# Side-chain swaps in a minibinder against a DUF2267 protein

The binder covered a patch of a DUF2267 domain-containing protein where helices studded with arginines and glutamates met a long loop bearing leucines and tyrosines. The site thus offered both charged partners and nonpolar surface.

Target sequence: MTSETSYTDFVGEVQHRIEAGRQAEAVRTTRAVLETLGERVEEGAATDVASPLPMEIDRYLLAADHGQQFDFDEFVTRVRERLNYEDLDLETGYGRPSGIDESDAVFRAKAVVALLAERVPGGEIGNIEAQLPDEYGELFELVDAETTPWEQRQG

Starting minibinder, 63 residues: SEEVKKFAKKLSYALEDAFYEAKEDGKTENARAFKALMIEIEKYPESEAKLNEIKAKFIAILQ

Folding the sequences together gives this model.
């Protein structure tokens, strides 16, 4: 399996879960969530989660500045900020905010984390949850859930 | 400085998004150009002058 084939499957599933109109939006969302997660966890945890991921996805976790301590409100803030670069002033409207509010950013983070849990064996996502403050519990709410919004949409 | 590093990071994010949009649209020459600009940022991540030059090239491709 080439990394592009594995990559396409991962990104396509993110696109499906968040109902993105463009694959690029799913990539941007994946980057925002994984870079923020990578900052919050220690290097070893990031490496363990990244190991089975496609090469172009795993770098978002691996390149992060690991081991930072911040609460879930700040986690969501960082995800939202990574989705917005309009202060670059590209003069063409490119990079316009997608209109992502806090609840949508939380949902996108939950969707990506649930997908990680499906692709990363050995309970590594559960280990991360156990090491984080209780307020992070919402982030893992859809991990192994019997029903999810994206499954209910399709059945 | 921290401001220059933030600039480099956001510019790289925007270029990456443009790269994937170009790939999705089958605009292979644009995708190649965006990727080349991302690589150039990695060579000069703390040079504000170089980052502004990269930004100008990015804007030219988007038009």
């Amino acid at each position: 399996m080439t990394s592009e084939t594995s990559y396409t499957d991962f990104v396509g599933e993110v696109q499906h879960r968040i109902e993105a109109g463009r694959q690029a939006e799913a990539v941007r969302t994946t980057r925002a969530v994984l870079e923020t997660l990578g900052e919050r966890v220690e290097e070893g945890a990031a490496t363990d989660v990244a190991s089975p991921l496609p090469m172009e996805i795993d770098r978002y976790l691996l390149a992060a500045d690991h081991g930072q301590q911040f609460d879930f409100d700040e986690f969501v803030t960082r995800v939202r900020e990574r989705l917005n670069y309009e202060d670059l002033d590209l003069e063409t409207g490119y990079g316009r905010p997608s209109g992502i509010d806090e609840s949508d950013a939380v949902f996108r983070a939950k969707a990506v984390v649930a997908l990680l849990a499906e692709r990363v064996p050995g309970g590594e996502i559960g280990n991360i949850e156990a090491q984080l403050p209780d307020e992070y519990g919402e982030l893992f709410e859809l991990v192994d859930a019997e029903t999810t919004p994206w499954e209910q949409r399709q059945g | 400085s921290e401001e220059v590093k933030k600039f480099a990071k956001k510019l790289s994010y925007a270029l990456e998004d443009a790269f994937y949009e170009a790939k999705e649209d089958g605009k292979t020459e644009n995708a190649r150009a965006f990727k080349a600009l991302m690589i150039e940022i990695e060579k000069y991540p703390e040079s504000e002058a170089k980052l502004n030059e990269i930004k100008a090239k990015f804007i030219a491709i988007l038009q």

The binder's first helix ran past the target's R22, R28, R31, E35, R82 and Y85, while its third helix lay against the target loop around L90 and Y94. Every structure and outcome here was computed, and none was confirmed by experiment. Each mutant carried one or more swaps in the binder and was compared with the baseline, the best design up to that point.

1. E16Q removed the charge from a glutamate that formed salt bridges with the target's R31 and R59 and a hydrogen bond with its Y60. The mutant was expected to be a weaker binder. Glutamine kept only a hydrogen bond to target R31, and new contacts elsewhere on the helix apparently did not make up for the lost charge pairing.

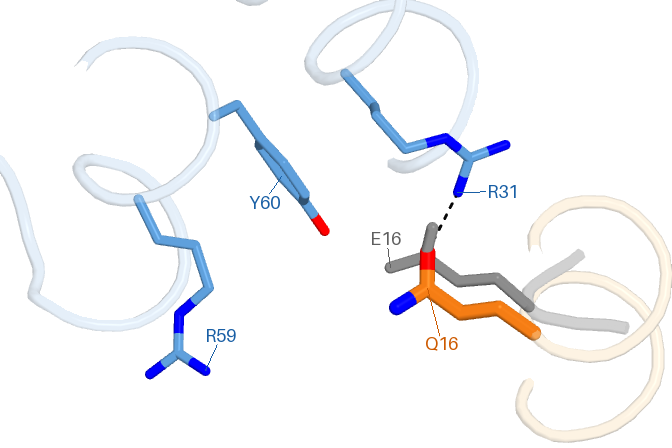
E16Q, with the old side chain in gray, the new one in orange and target residues R31, R59 and Y60 in blue. Each close-up shows one of several predicted models, with close polar atoms joined by dashes; the text counts only contacts that most of the models share.

2. D17E lengthened an aspartate that paired with target R31, rested against R28 and hydrogen-bonded to Y85 and, through a backbone contact, Y94. The modelled interface deteriorated. Glutamate still bonded to target Y85 but paired with R28 in place of R31, suggesting that the extra carbon carried the charge away from a useful partner.

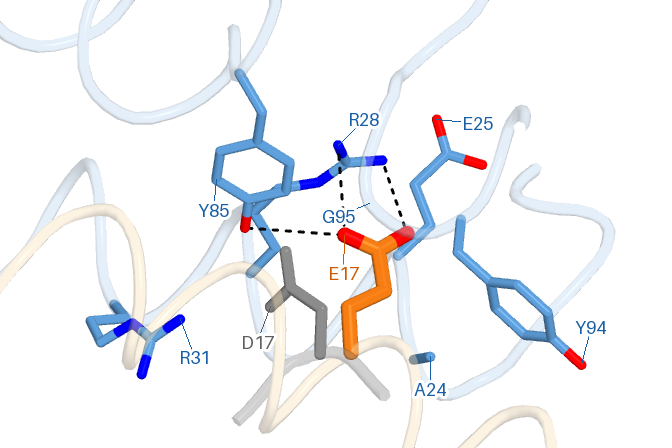
D17E among target residues including R28, R31, Y85 and Y94.

3. E16V + Q63L replaced the glutamate bridging target R31 and R59, along with a terminal glutamine that grazed target T92. By the model, this mutant was less likely to bind. Valine hardly reached target R31, while leucine settled against T92. The lost salt bridges were the likelier cause, though neither swap was tried alone.

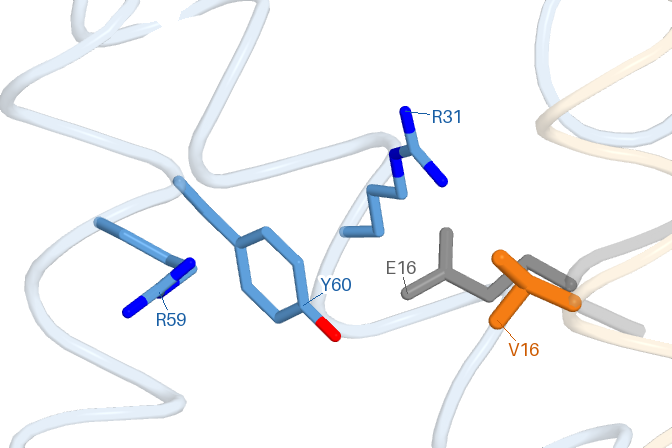
E16V beside the target's R31, R59 and Y60.

4. E16W + E24T changed the same glutamate and another that paired with target R22 and hydrogen-bonded to the backbone of Q23 and A24. A far weaker binder was expected. The mutant could not be placed reliably on the target, so its contacts were unknown. Taking both acids away from an arginine-rich surface may have been too costly, and tryptophan's bulk may have added to that.

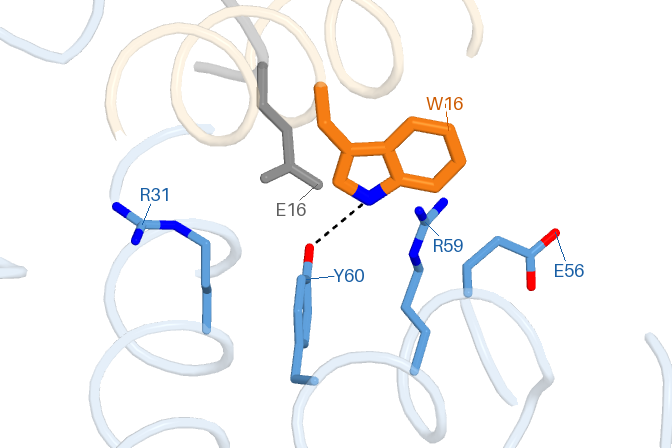
E16W with target residues R31, E56, R59 and Y60.

5. E16L put a nonpolar side chain of similar size where glutamate had engaged the target's R31, R59 and Y60. The modelled interface worsened. Leucine only brushed target R31, and the probable trouble was that its side chain could neither pair with an arginine nor accept a hydrogen bond.

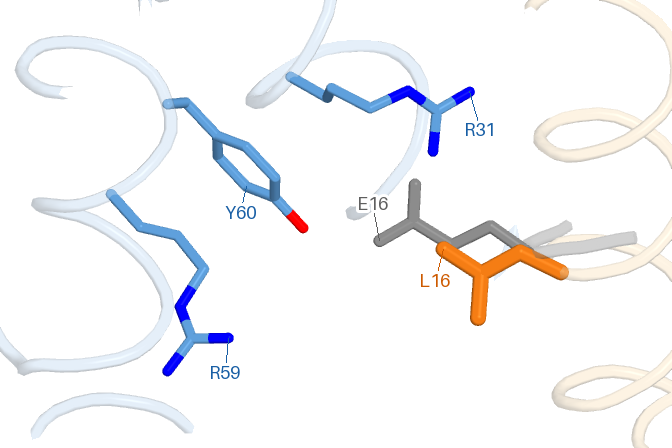
E16L near R31, R59 and Y60 of the target.

6. F58L trimmed a phenylalanine on the binder's third helix that lay against target L90 and Y94. The mutant was expected to be a stronger binder and became the baseline. Leucine stayed against target L90 and gave up Y94. The smaller side chain may have let the helix sit more comfortably on the loop, though the contacts alone did not explain the gain.

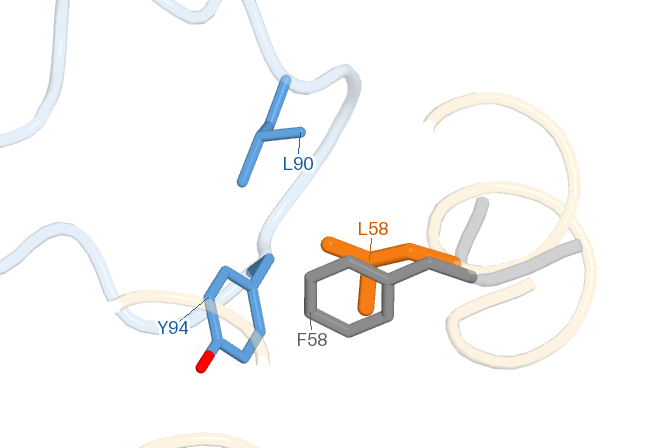
F58L with the target's L90 and Y94.

7. I59K introduced a charge where isoleucine had touched L90 and E91 in the target loop. Binding became less likely, by the model. Lysine kept the contact with target L90 and added a salt bridge and a backbone hydrogen bond with D89. Exposed charge pairs compete with water, so these were probably a poor trade for isoleucine's nonpolar fit.

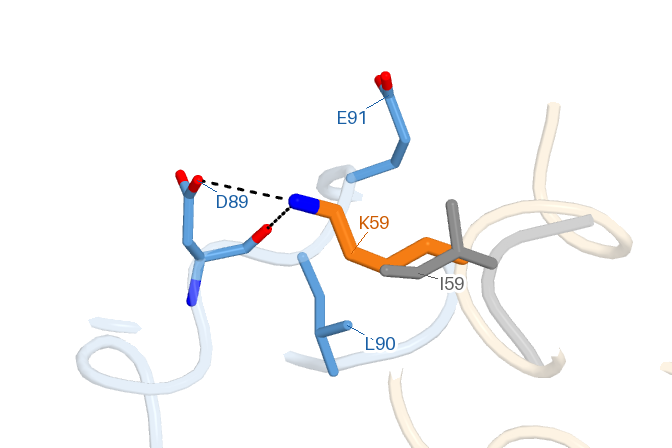
I59K alongside target residues D89, L90 and E91.

8. D17E was applied to the F58L baseline, where the aspartate paired with both R28 and R31 of the target and hydrogen-bonded to Y85. The modelled interface deteriorated sharply. Glutamate held target R28 and Y85 but lost R31, and binder Y13 parted from target R82. The shorter acid seemed better placed to serve both arginines.

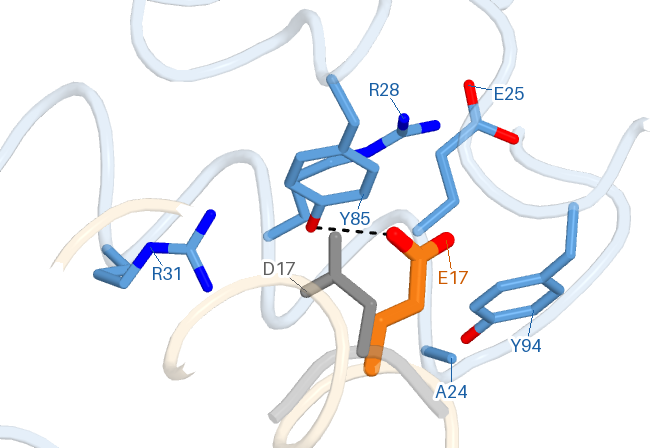
D17E with target residues including A24, R28, R31 and Y85.

9. E16Q, now alongside F58L, neutralized the glutamate that still engaged target R31, R59 and Y60. This mutant was expected to be a much weaker binder. Glutamine made only glancing contact with target R31 and Y60, so nothing appeared to replace the salt bridges.

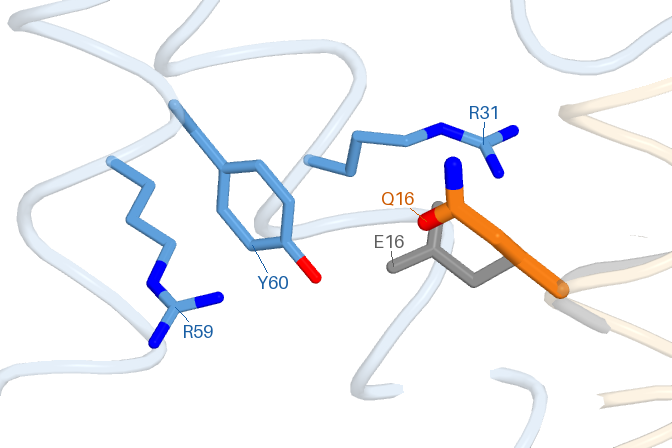
E16Q and the target's R31, R59 and Y60.

10. A14V + D17M enlarged an alanine tucked against target Y85 and replaced the aspartate that held R28, R31 and Y85. By the model, the pair made binding far less likely. The binder shifted, with valine meeting target L88 and Y94 and methionine lying along V27, R28 and Y94. Crowding, lost charge pairing or both could have displaced it.

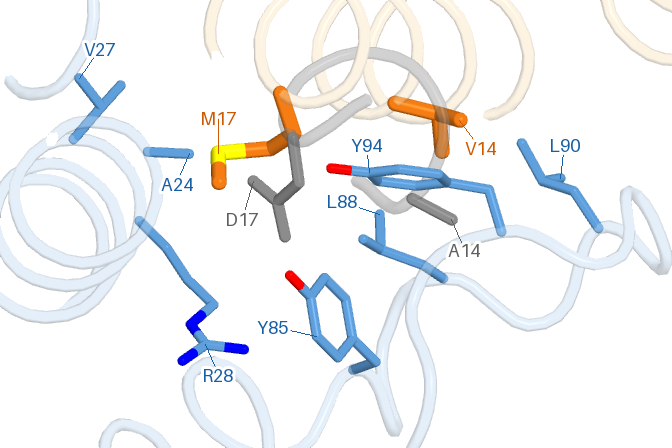
A14V + D17M amid target residues including V27, R28, Y85, L88 and Y94.

11. K9E + E16Q reversed the charge of a lysine close to the target's positive R82 and neutralized the glutamate paired with its R31 and R59. The modelled interface improved, and both swaps joined F58L in the baseline. Binder E9 formed a salt bridge with target R82, despite the target's nearby E35 and E39, while binder Q16 touched target V27 and hydrogen-bonded to R31 and Y60. Target R31 also gained hydrogen bonds with binder S12 and lost its bridge to binder D17. Because E16Q alone had done badly on the same baseline, the credit appeared to belong to K9E, which turned a repulsion into an attraction.

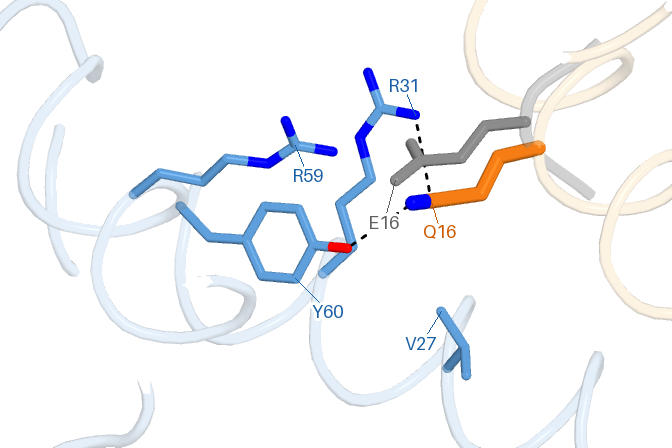
E16Q with V27, R31, R59 and Y60 of the target.

12. I41V shortened an isoleucine on the binder's second helix that had no consistent contact with the target. The mutant was about as likely to bind, by the model, and the swap was not kept. Valine also stayed clear of the target, presumably why the missing carbon mattered little.

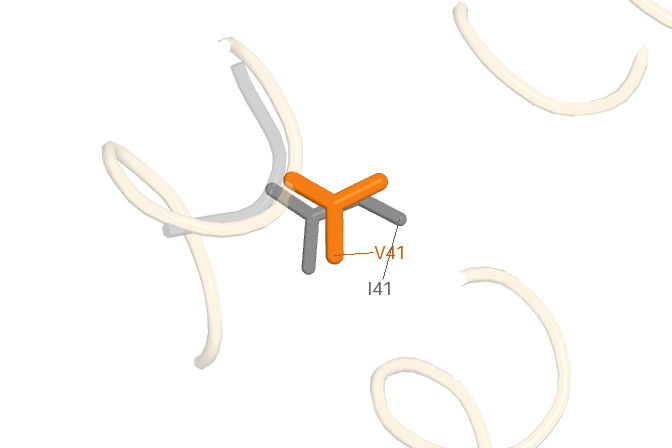
I41V, with no target residue near enough to be drawn.

13. S12Q enlarged the serine that held target R31 through side-chain and backbone hydrogen bonds. A much weaker binder was expected. Glutamine lost those bonds and merely skimmed the arginine, suggesting that serine's small size and short-reaching hydroxyl had allowed the close approach.

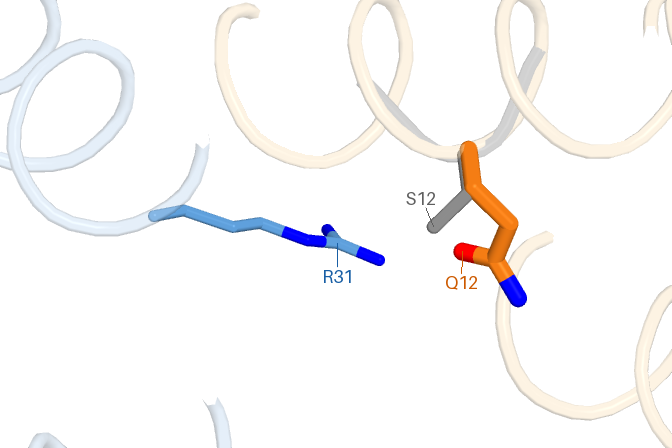
S12Q next to target R31.

14. S12Y + Y13Q changed that serine and a tyrosine that nestled among target R28, R31, R82 and Y85 while hydrogen-bonding to E35 and the backbone of A32. The modelled interface deteriorated severely, and no dependable binding arrangement emerged. Bulk at binder position 12 and loss of the ring at 13 were both plausible causes, and this mutant could not separate them.

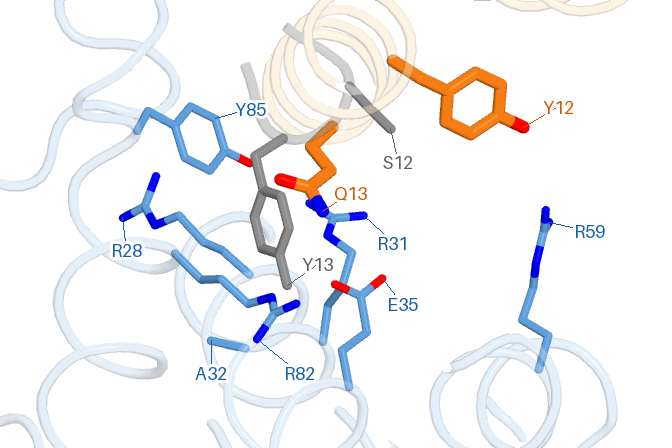
S12Y + Y13Q with target residues including R28, R31, E35, R82 and Y85.

15. Q63S shortened the binder's last residue, which lightly touched target T92. The modelled interface was essentially unchanged, and the baseline stayed. Serine made the same faint contact, as would be expected of a chain end that contributed little.

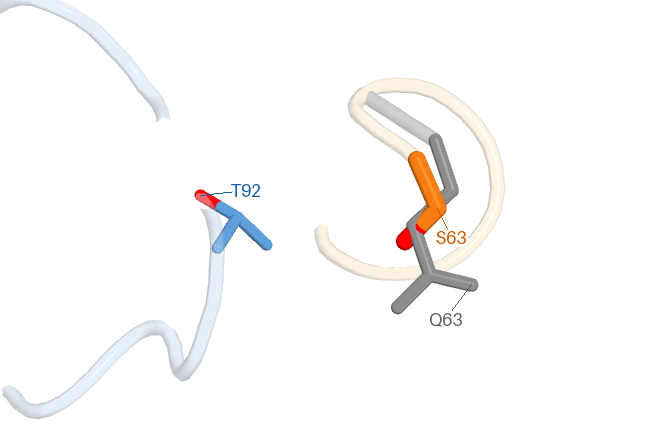
Q63S beside target T92.

16. E9R put a positive charge where glutamate paired with target R82, near E35 and E39. The model made this mutant far less likely to bind. Arginine found no lasting partner, even among the target's acids, and binder S12 lost its backbone hydrogen bond with target R31. This supported the idea that target R82 set the charge preference here.

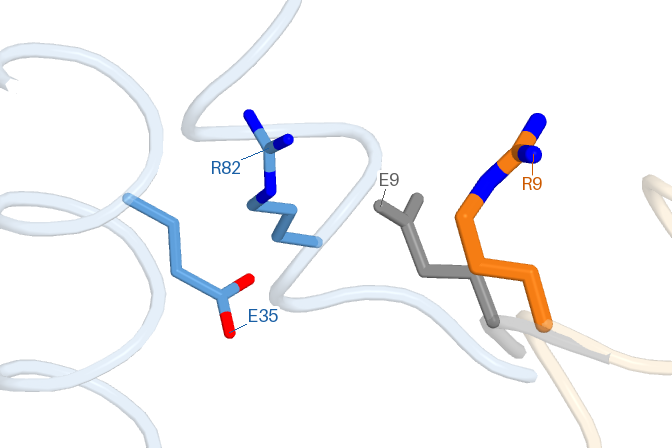
E9R with the target's E35 and R82.

17. D17E was made in the baseline carrying K9E + E16Q + F58L, where the aspartate paired with target R28 and hydrogen-bonded to Y85. Expected binding strength stayed about level, and the swap was not kept. Glutamate retained the bridge to target R28 and touched A24 and Y85, though without the hydrogen bond. This time there was no bridge to target R31 to lose, which may explain the contrast with mutants 2 and 8.

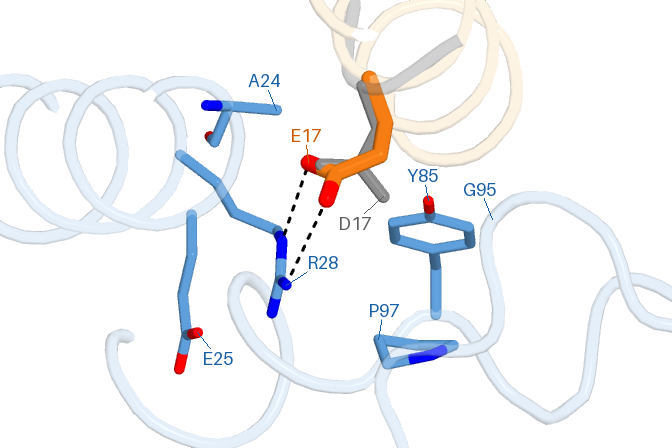
D17E near target residues including A24, R28 and Y85.

18. L58M placed a longer, more flexible side chain where leucine rested on target L90. The mutant was expected to be a weaker binder. Methionine reached both L90 and Y94 of the target, as phenylalanine had. Both ranked below leucine, so a compact fit seemed to matter more than extra reach.

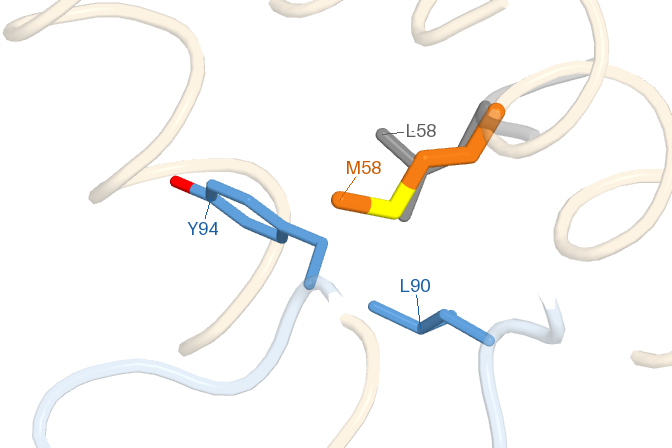
L58M against L90 and Y94 of the target.

The best design overall was mutant 11, which differed from the start by K9E + E16Q + F58L. Its interface was predicted with confidence, and it was expected to be a far stronger binder than the starting design.

Final sequence: SEEVKKFAEKLSYALQDAFYEAKEDGKTENARAFKALMIEIEKYPESEAKLNEIKAKLIAILQ

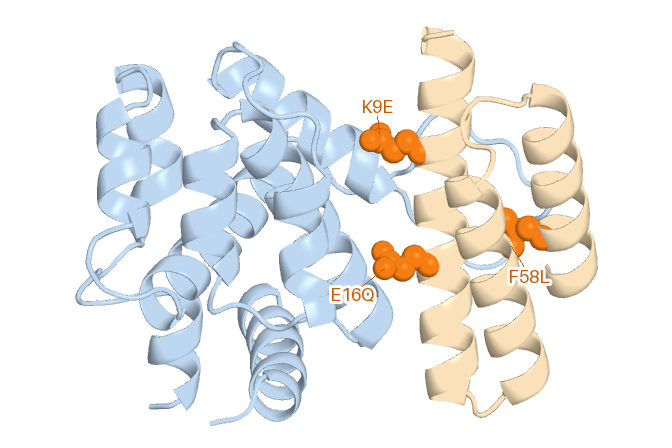
The final complex, with the target in pale blue, the binder in pale orange and the side chains changed by K9E + E16Q + F58L as orange spheres.

For this target, the predictions favored a binder whose first helix met the arginines with acids and hydrogen-bonding groups. That meant glutamate at binder position 9 facing target R82, serine at 12 against target R31, and an acid at 17 beside target R28, with aspartate the safer choice across baselines. Binder position 16 preferred glutamate while 9 was lysine. Glutamine served once 9 was glutamate, although glutamate at both was never tried. Binder Y13 and E24 made extensive contacts and looked worth keeping, but were changed only in paired swaps.

Against the target loop, the predictions favored branched nonpolar side chains, with leucine at binder position 58 and isoleucine at 59 covering target L90. Modest swaps at binder positions 41 and 63 made little difference. The choices to avoid in the binder, by the model, were a positive charge at 9 or 59, a large side chain at 12, a nonpolar one at 16, and phenylalanine or methionine at 58.